Mutating a minibinder against an Actinomycetospora HAD superfamily hydrolase

The starting design is a 68-residue minibinder that rests its three helices against a largely helical face of its target, a phosphoglycolate phosphatase-like HAD superfamily hydrolase from Actinomycetospora. All structures and binding outcomes here are computed predictions, not measurements.

Target sequence: MVDHVVWDWNGTLLADVHAVVDASAAGLAAVGVDARLDLERYRSTFRRPLRTFYADLVGRDVGEDEWVRLNAVFGAHYRYVEPALSLAAGATDALERFADAGFGQSVLSMLAHDVLHATLGRRGLHDWFARVDGDHHHDGRSKAAALAEHLEVLRLDPAGVVLVGDTLDDAAATAAVGCACVLVAEHSTHHAADLRTAAPVVATLPEAVEHVLALR

Starting design: MKSRLVIKVEGGELIVDDEFLDYLGLSDFSKDPLEWIKEVQEEYSKKHNVSYENFLRMLSSVAEIYPS

This is the structural model for those sequences.
Amino acid sequence: MVDHVVWDWNGTLLADVHAVVDASAAGLAAVGVDARLDLERYRSTFRRPLRTFYADLVGRDVGEDEWVRLNAVFGAHYRYVEPALSLAAGATDALERFADAGFGQSVLSMLAHDVLHATLGRRGLHDWFARVDGDHHHDGRSKAAALAEHLEVLRLDPAGVVLVGDTLDDAAATAAVGCACVLVAEHSTHHAADLRTAAPVVATLPEAVEHVLALR
Amino acid sequence: MKSRLVIKVEGGELIVDDEFLDYLGLSDFSKDPLEWIKEVQEEYSKKHNVSYENFLRMLSSVAEIYPS
């Protein structure tokens, strides 16, 4: 019986995909590239590692100094705009509906741990969550390893857990750990078609709530 | 908070810690990303004497955690 939701932050609870695209465009401009980047082109090109994604966008290798500058400008842009970004439509309702249905709720993000706590703190969201984990290790650990540790600390059986996220990394993490996954397309950096190759996909958070409640 | 990251560079180490992150929170600086980076680097360098190039490495290390 599924009775716990693990939330991703960026692109799931936080409606930030356009800010990510804009920050990427700012980073490219800083290395002399006008990529004419919009969300469709971002989604159609996106892959990891991010340096290779940018190389695909520009049609050549990205040098070390270019990567450093691009990435620093991306972060500066995103940091400036993030405080004003809204939660995804229906996010507060989703939190309320899961709480009313008796679900435990937590957050797992690969965002730096202190950055995650600051963005949640600005929005007063901590009280919804039994645990909030960003990236503690900064050593290239997978989201699967982070998810396994997150559930271990919470003393949760993966079979009772669903992760609500928006990326292929989310789907891969749940597959490795053995918990359910639903991906929300609305604010994802991925095309919904790509997400569907890896897990169940819904368009919006209200639809994610219906999907999760049906898993019981 | 403990030190987040140590970056090895020619001539020493760069420390990305809570103090560094506090400088990134300064709101009085330019809205333009490149100008903001330069202004924050100049402010940080009053105490820490970090080149622009090395400051970019420190910023990049934090920024690599985005996007999801």

The binder's first helix meets target R79, and its second lies over target V73, A76 and H77. The third runs past target V68, N71 and A72 toward F74, Y78 and L111. Every mutation is in the binder, and each mutant is compared with the parent sequence, the best design so far.

Problem 1. Binder L26, in the first helix, has no steady contact with the target. What does L26W do?

Solution. The mutant ranks lower and is dropped. It has no reliable placement on the target, so contacts cannot explain the loss.

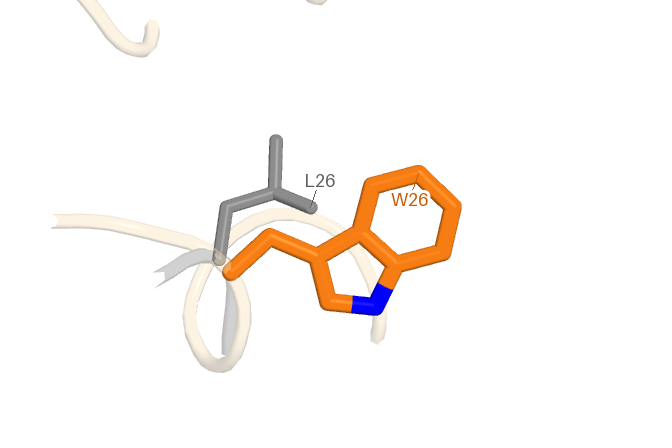
L26W overlaid on the parent's pose, with the old side chain gray and the new one orange; target residues, blue in the close-ups, are too distant to appear here. Dashes in these pictures mark polar contacts in a single prediction; some don't hold up in repeat predictions, and the text doesn't count them.

Problem 2. Binder R4 lies in a loop, without a lasting target contact. How does R4P fare?

Solution. It underperforms in silico and is set aside, its pose uncertain. Proline restricts the backbone, which may not suit this loop.

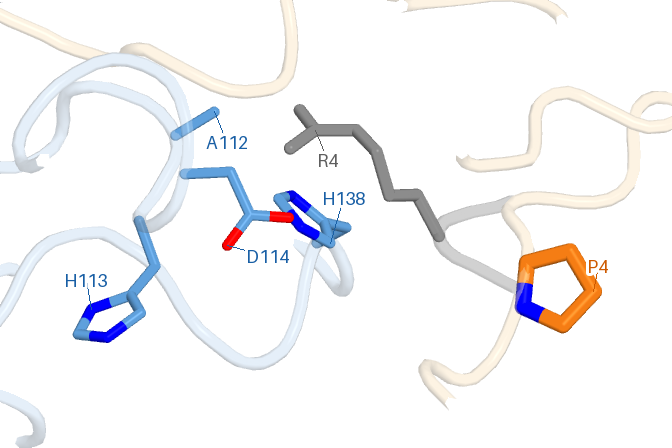
R4P overlaid on the parent's pose, near target A112, H113, D114 and H138.

Problem 3. In the third helix, binder S60 touches target V68 and hydrogen bonds to target N71. What follows from S60A?

Solution. The mutant comes out behind in the prediction, so serine stays. No dependable pose emerges, perhaps because alanine lacks a hydroxyl to offer the target's asparagine.

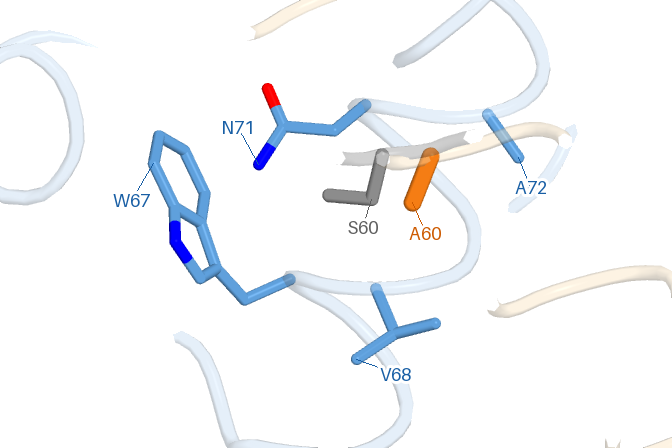
S60A with target W67, V68, N71 and A72.

Problem 4. R4K keeps the positive charge at a loop position with no steady target partner. Does the exchange matter?

Solution. It ranks lower and is discarded. The binder's placement becomes uncertain, and the contacts offer no reason.

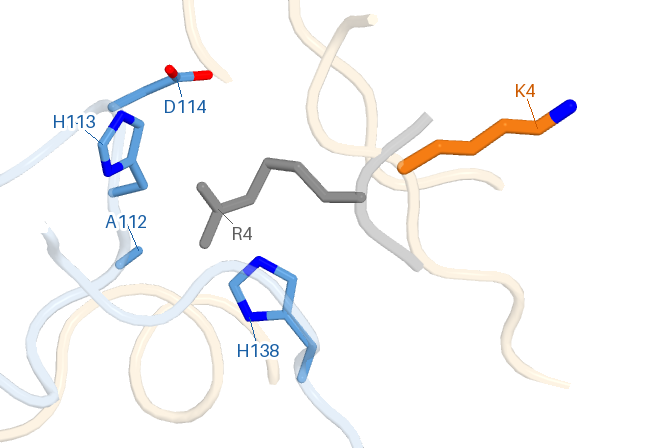
R4K overlaid on the parent's pose, near target A112, H113, D114 and H138.

Problem 5. In the third helix, binder E53 sits near the like charge of target D65, and binder P67 touches target V20. How does E53K+P67L compare?

Solution. The pair underperforms in silico and is not kept. Lysine should relieve the repulsion, yet no convincing complex is modelled. Neither mutation can be blamed alone.

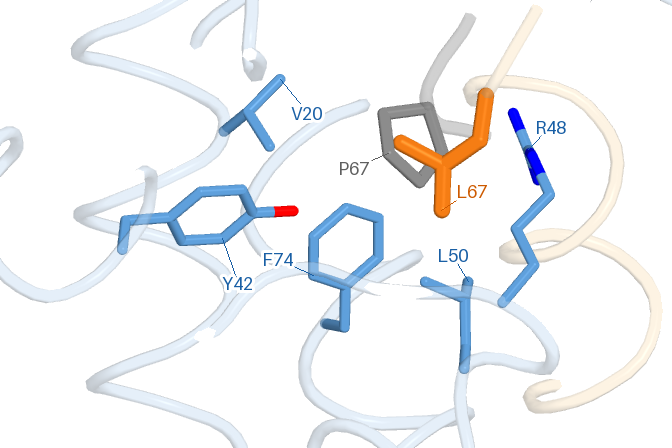
P67L with target V20, Y42, R48, L50 and F74.

Problem 6. Binder P33, in the second helix, rests against target A76 and H77. What happens with P33W?

Solution. It comes out behind in the prediction, and proline remains. The mutant lacks a trustworthy pose, possibly because an indole ring is too bulky here.

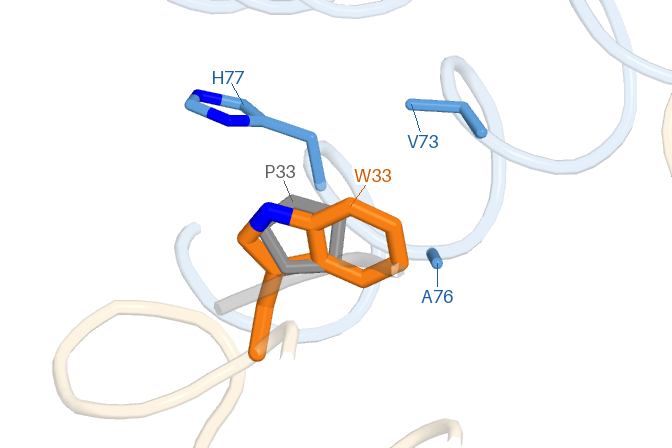
P33W overlaid on the parent's pose, with target V73, A76 and H77.

Problem 7. In the third helix, binder L59 touches target A72, while binder P67 meets target V20. What does L59A+P67Q do?

Solution. It ranks far higher and becomes the parent sequence. Binder A59 still touches target A72, while Q67 hydrogen bonds to target S24, Y42 and Y54 and lies against target L50, Y54 and F74. The binder shifts, bringing its L21 onto target R79 and its L24 onto target G75 and A76. Binder K31, P33 and W36 lose contact with target Y80, H77 and A76, respectively. Glutamine plausibly suits a pocket that mixes greasy walls with hydroxyl groups, though the smaller alanine may also help the binder settle.

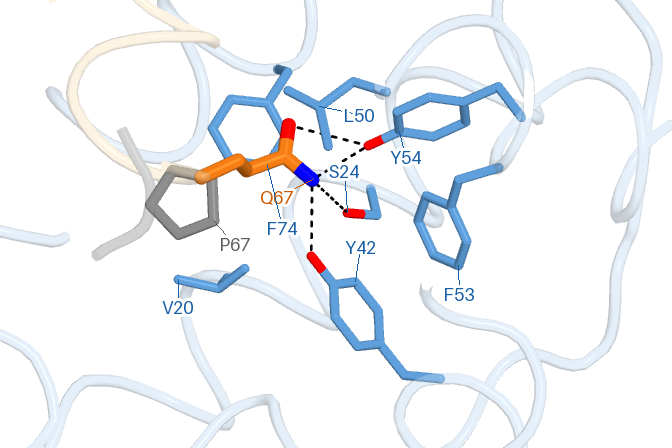
P67Q with target V20, S24, Y42, L50, F53, Y54 and F74.

Problem 8. The binder's terminal S68 now just grazes target R48. What is the effect of S68N?

Solution. The two rank about level, so serine stays. N68 forms a backbone hydrogen bond with target R48, which apparently adds little at a chain end.

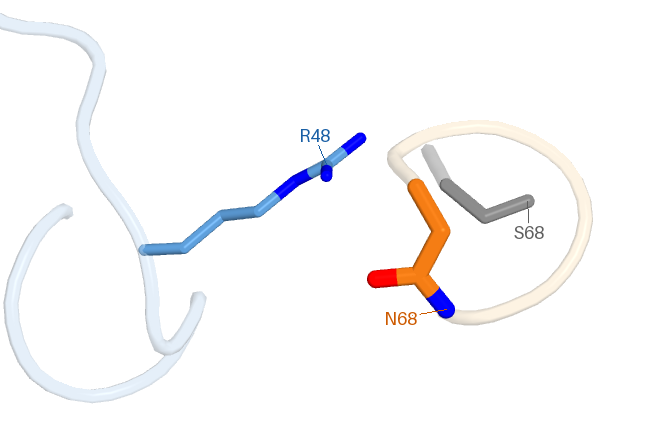
S68N beside target R48.

Problem 9. Binder L56, in the third helix, brushes target V68 and A72. How does L56I fare?

Solution. It underperforms in silico and is dropped. Isoleucine retains only a faint contact with target V68. Its branching near the backbone may fit this particular parent less well.

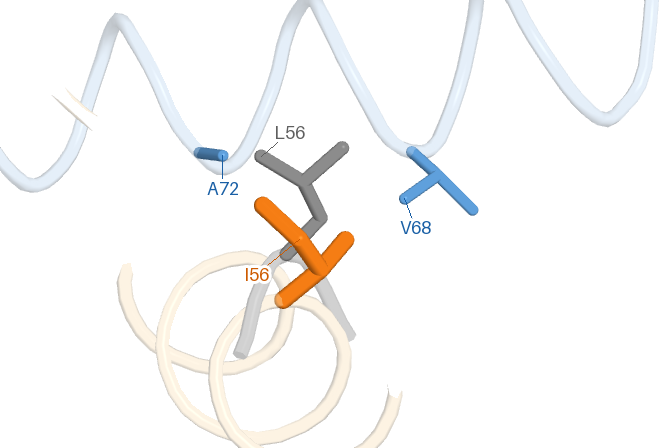
L56I with target V68 and A72.

Problem 10. Binder S60 now sits against target V68 and N71. What comes of S60L?

Solution. The mutant falls far behind in the prediction and is rejected, with no credible pose. Leucine probably crowds the target helix. Since alanine also lost, the position seems to favor a side chain both small and polar.

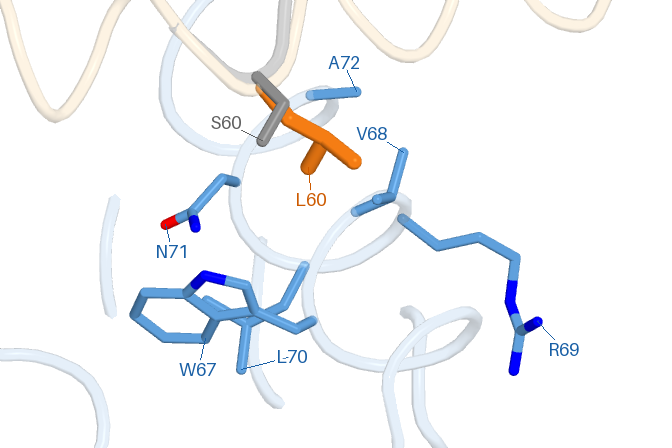
S60L overlaid on the parent's pose, with target W67 through A72.

Problem 11. In the current parent sequence, binder R4 makes a backbone hydrogen bond with target H138. What does R4K do here?

Solution. It ranks about the same and is not adopted. K4 has no steady target contact, but binder L5 now touches target H138, perhaps compensating. A mutation's effect can depend on its parent.

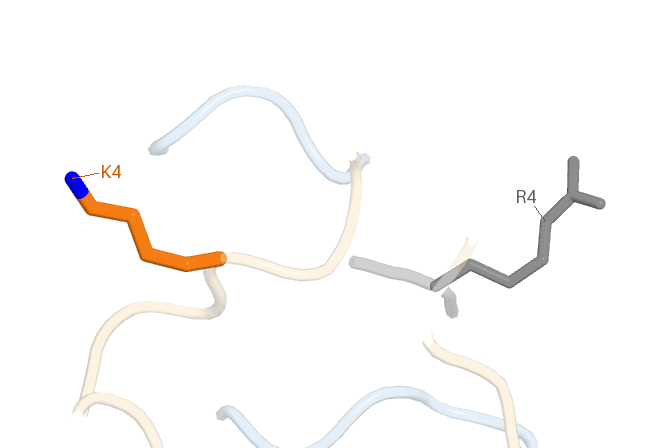
R4K with the old binder overlaid on the new pose and no target residue near enough to draw.

Problem 12. Binder loop residue S3 touches target H113 and hydrogen bonds to the backbone of target D135. How does S3Y compare?

Solution. It ranks far lower, and serine stays. Tyrosine instead meets target A112 and V115, with a backbone hydrogen bond to target D114. Binder L21, S27 and W36 gain contacts, but binder L24, F29 and Y66 lose theirs with target G75, A76 and F74, respectively. The ring likely cannot fit where serine does and disturbs the wider interface.

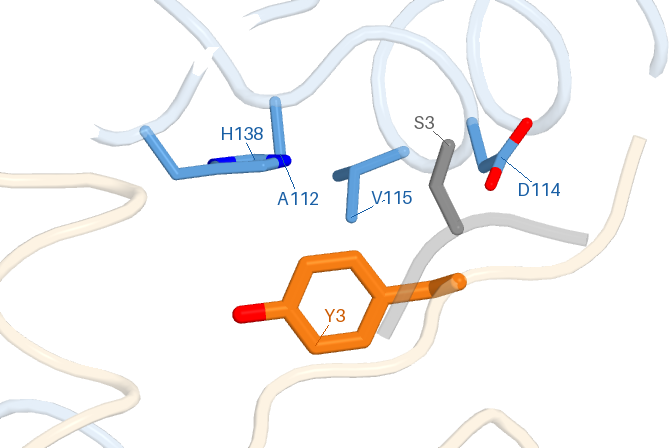
S3Y with the old binder overlaid on the new pose, near target A112, D114, V115 and H138.

Problem 13. Binder A63, in the third helix, lies against target N71 and F74. What follows from A63G?

Solution. The mutant outperforms the parent sequence in silico and replaces it. Glycine only skims target N71, F74 and G75. Binder E64 now touches target N71, binder Q67 hydrogen bonds to that same residue, and binder L5 reaches target H138, although binder Y66 leaves target F74. Glycine usually destabilizes helices, but removing the methyl group may let its neighbors fit better.

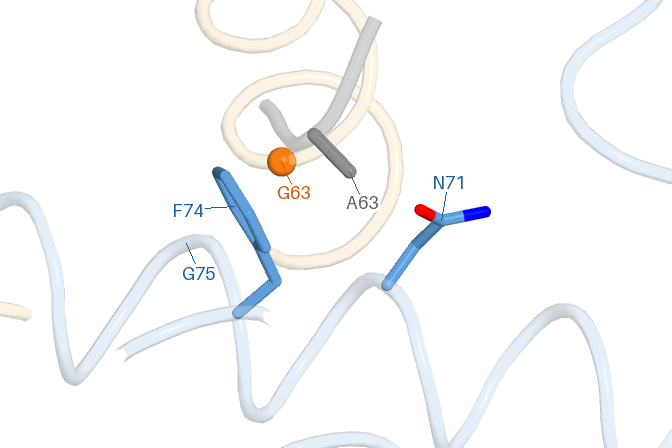
A63G with target N71, F74 and G75.

Problem 14. Binder W36, in the second helix, touches target A76 in this parent. What does W36G do?

Solution. It comes out ahead in the prediction and is carried forward. G36 has no steady target contact, so contacts do not explain the gain. The large ring may have hindered the fit.

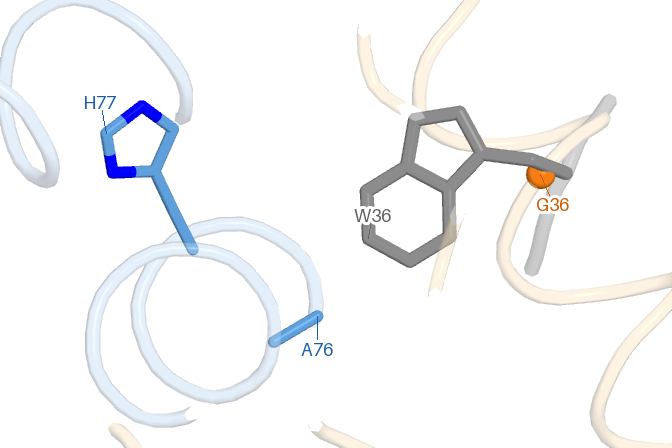
W36G with target A76 and H77.

Problem 15. Binder loop residue S27 lightly brushes target A76 and Y80. How does S27V fare?

Solution. It ranks higher and joins the parent sequence. Valine settles against target A76, binder F29 gains contact with target V73, and binder S3 hydrogen bonds to target H136. A nonpolar side chain probably matches the methyl group of target A76 better than a hydroxyl does.

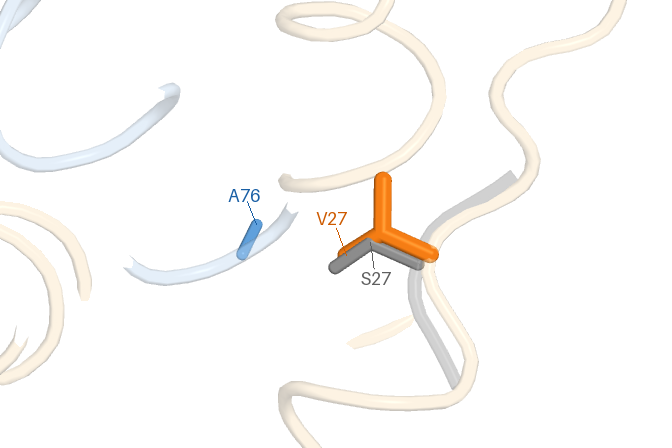
S27V beside target A76.

Problem 16. Binder N54, in the third helix, has no regular target partner. What is the effect of N54D?

Solution. The prediction is essentially unchanged, and asparagine stays. Aspartate makes no steady contact either, so its charge presumably matters little to the interface.

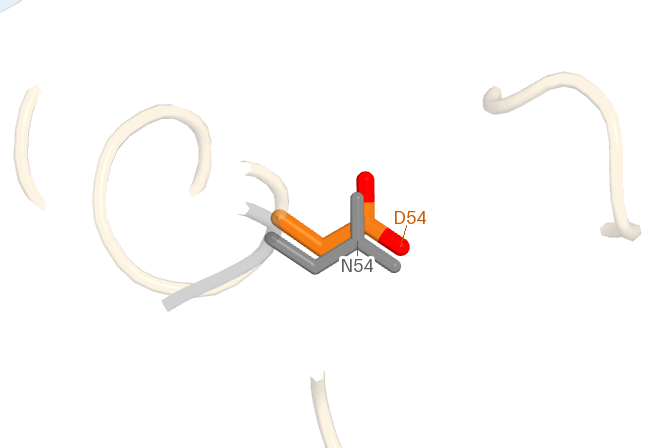
N54D, with no target residue near enough to draw.

Problem 17. Binder Q67 lies against target L50, Y54 and F74 and hydrogen bonds to target Y54 and N71. What happens with Q67F?

Solution. It underperforms by a wide margin in silico and is rejected. Phenylalanine touches target F46, L50 and F74 and makes a backbone hydrogen bond with target R48, but glutamine's hydrogen bonds are gone. Binder S60 gains hydrogen bonding to target N71, while binder S3 loses its bond to target H136. Target R79 loses its contact with binder V62 and its hydrogen bond with binder Y66. This single mutation suggests that the pocket needs a polar group as well as filling.

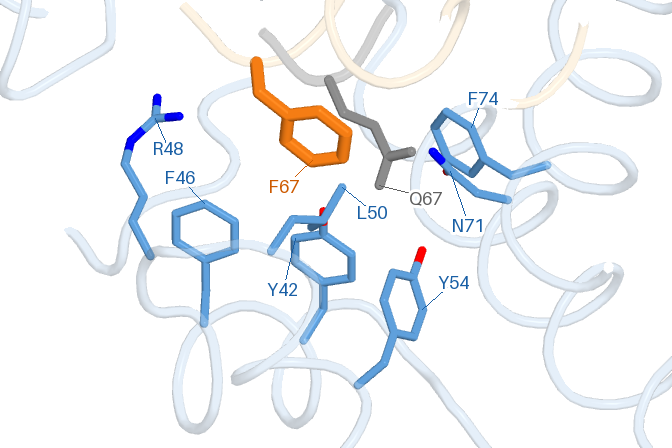
Q67F with target Y42, F46, R48, L50, Y54, N71 and F74.

Problem 18. Binder L56 still only grazes target V68 and A72. What does L56I do in this parent sequence?

Solution. It comes out about even, so leucine stays. Isoleucine now rests against target V68, R69 and A72. This fuller contact may offset whatever made it rank lower before.

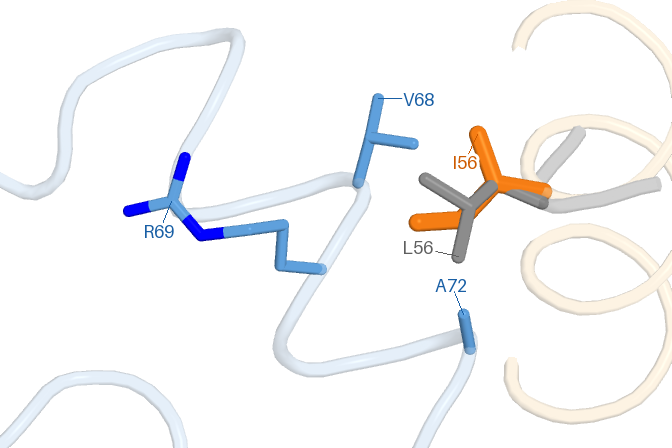
L56I with target V68, R69 and A72.

The best design overall carries S27V+W36G+L59A+A63G+P67Q. It ranks far higher than the start, and its interface is predicted with confidence.

Final design: MKSRLVIKVEGGELIVDDEFLDYLGLVDFSKDPLEGIKEVQEEYSKKHNVSYENFLRMASSVGEIYQS

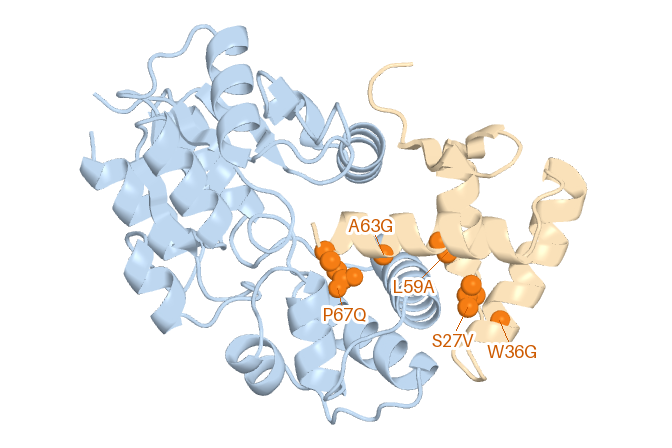
The final complex, with the target pale blue, the binder pale orange and the side chains that differ from the start as orange spheres.

Against this target, the predictions favor glutamine at binder position 67, where it fits against target L50, Y54 and F74 while hydrogen bonding to target Y54 and N71. Facing the target helix from V68 to G75, they favor small binder residues: serine at 60, glycine at 63 and possibly alanine at 59, which was never tested alone. They also prefer valine to serine at binder position 27, glycine to tryptophan at 36, and serine to tyrosine at 3.

Around these positions, nonpolar binder residues L21, L24, F29, P33, L34, I37 and V62 cover the target helix from R69 to Y80. Binder I65 and Y66 reach target L111, with Y66 also hydrogen bonding to target R79. Most of these were never mutated, so their value is inferred from the modelled contacts. The predictions most strongly disfavor bulk at binder positions 3 and 60, and a purely hydrophobic ring in place of the amide at 67.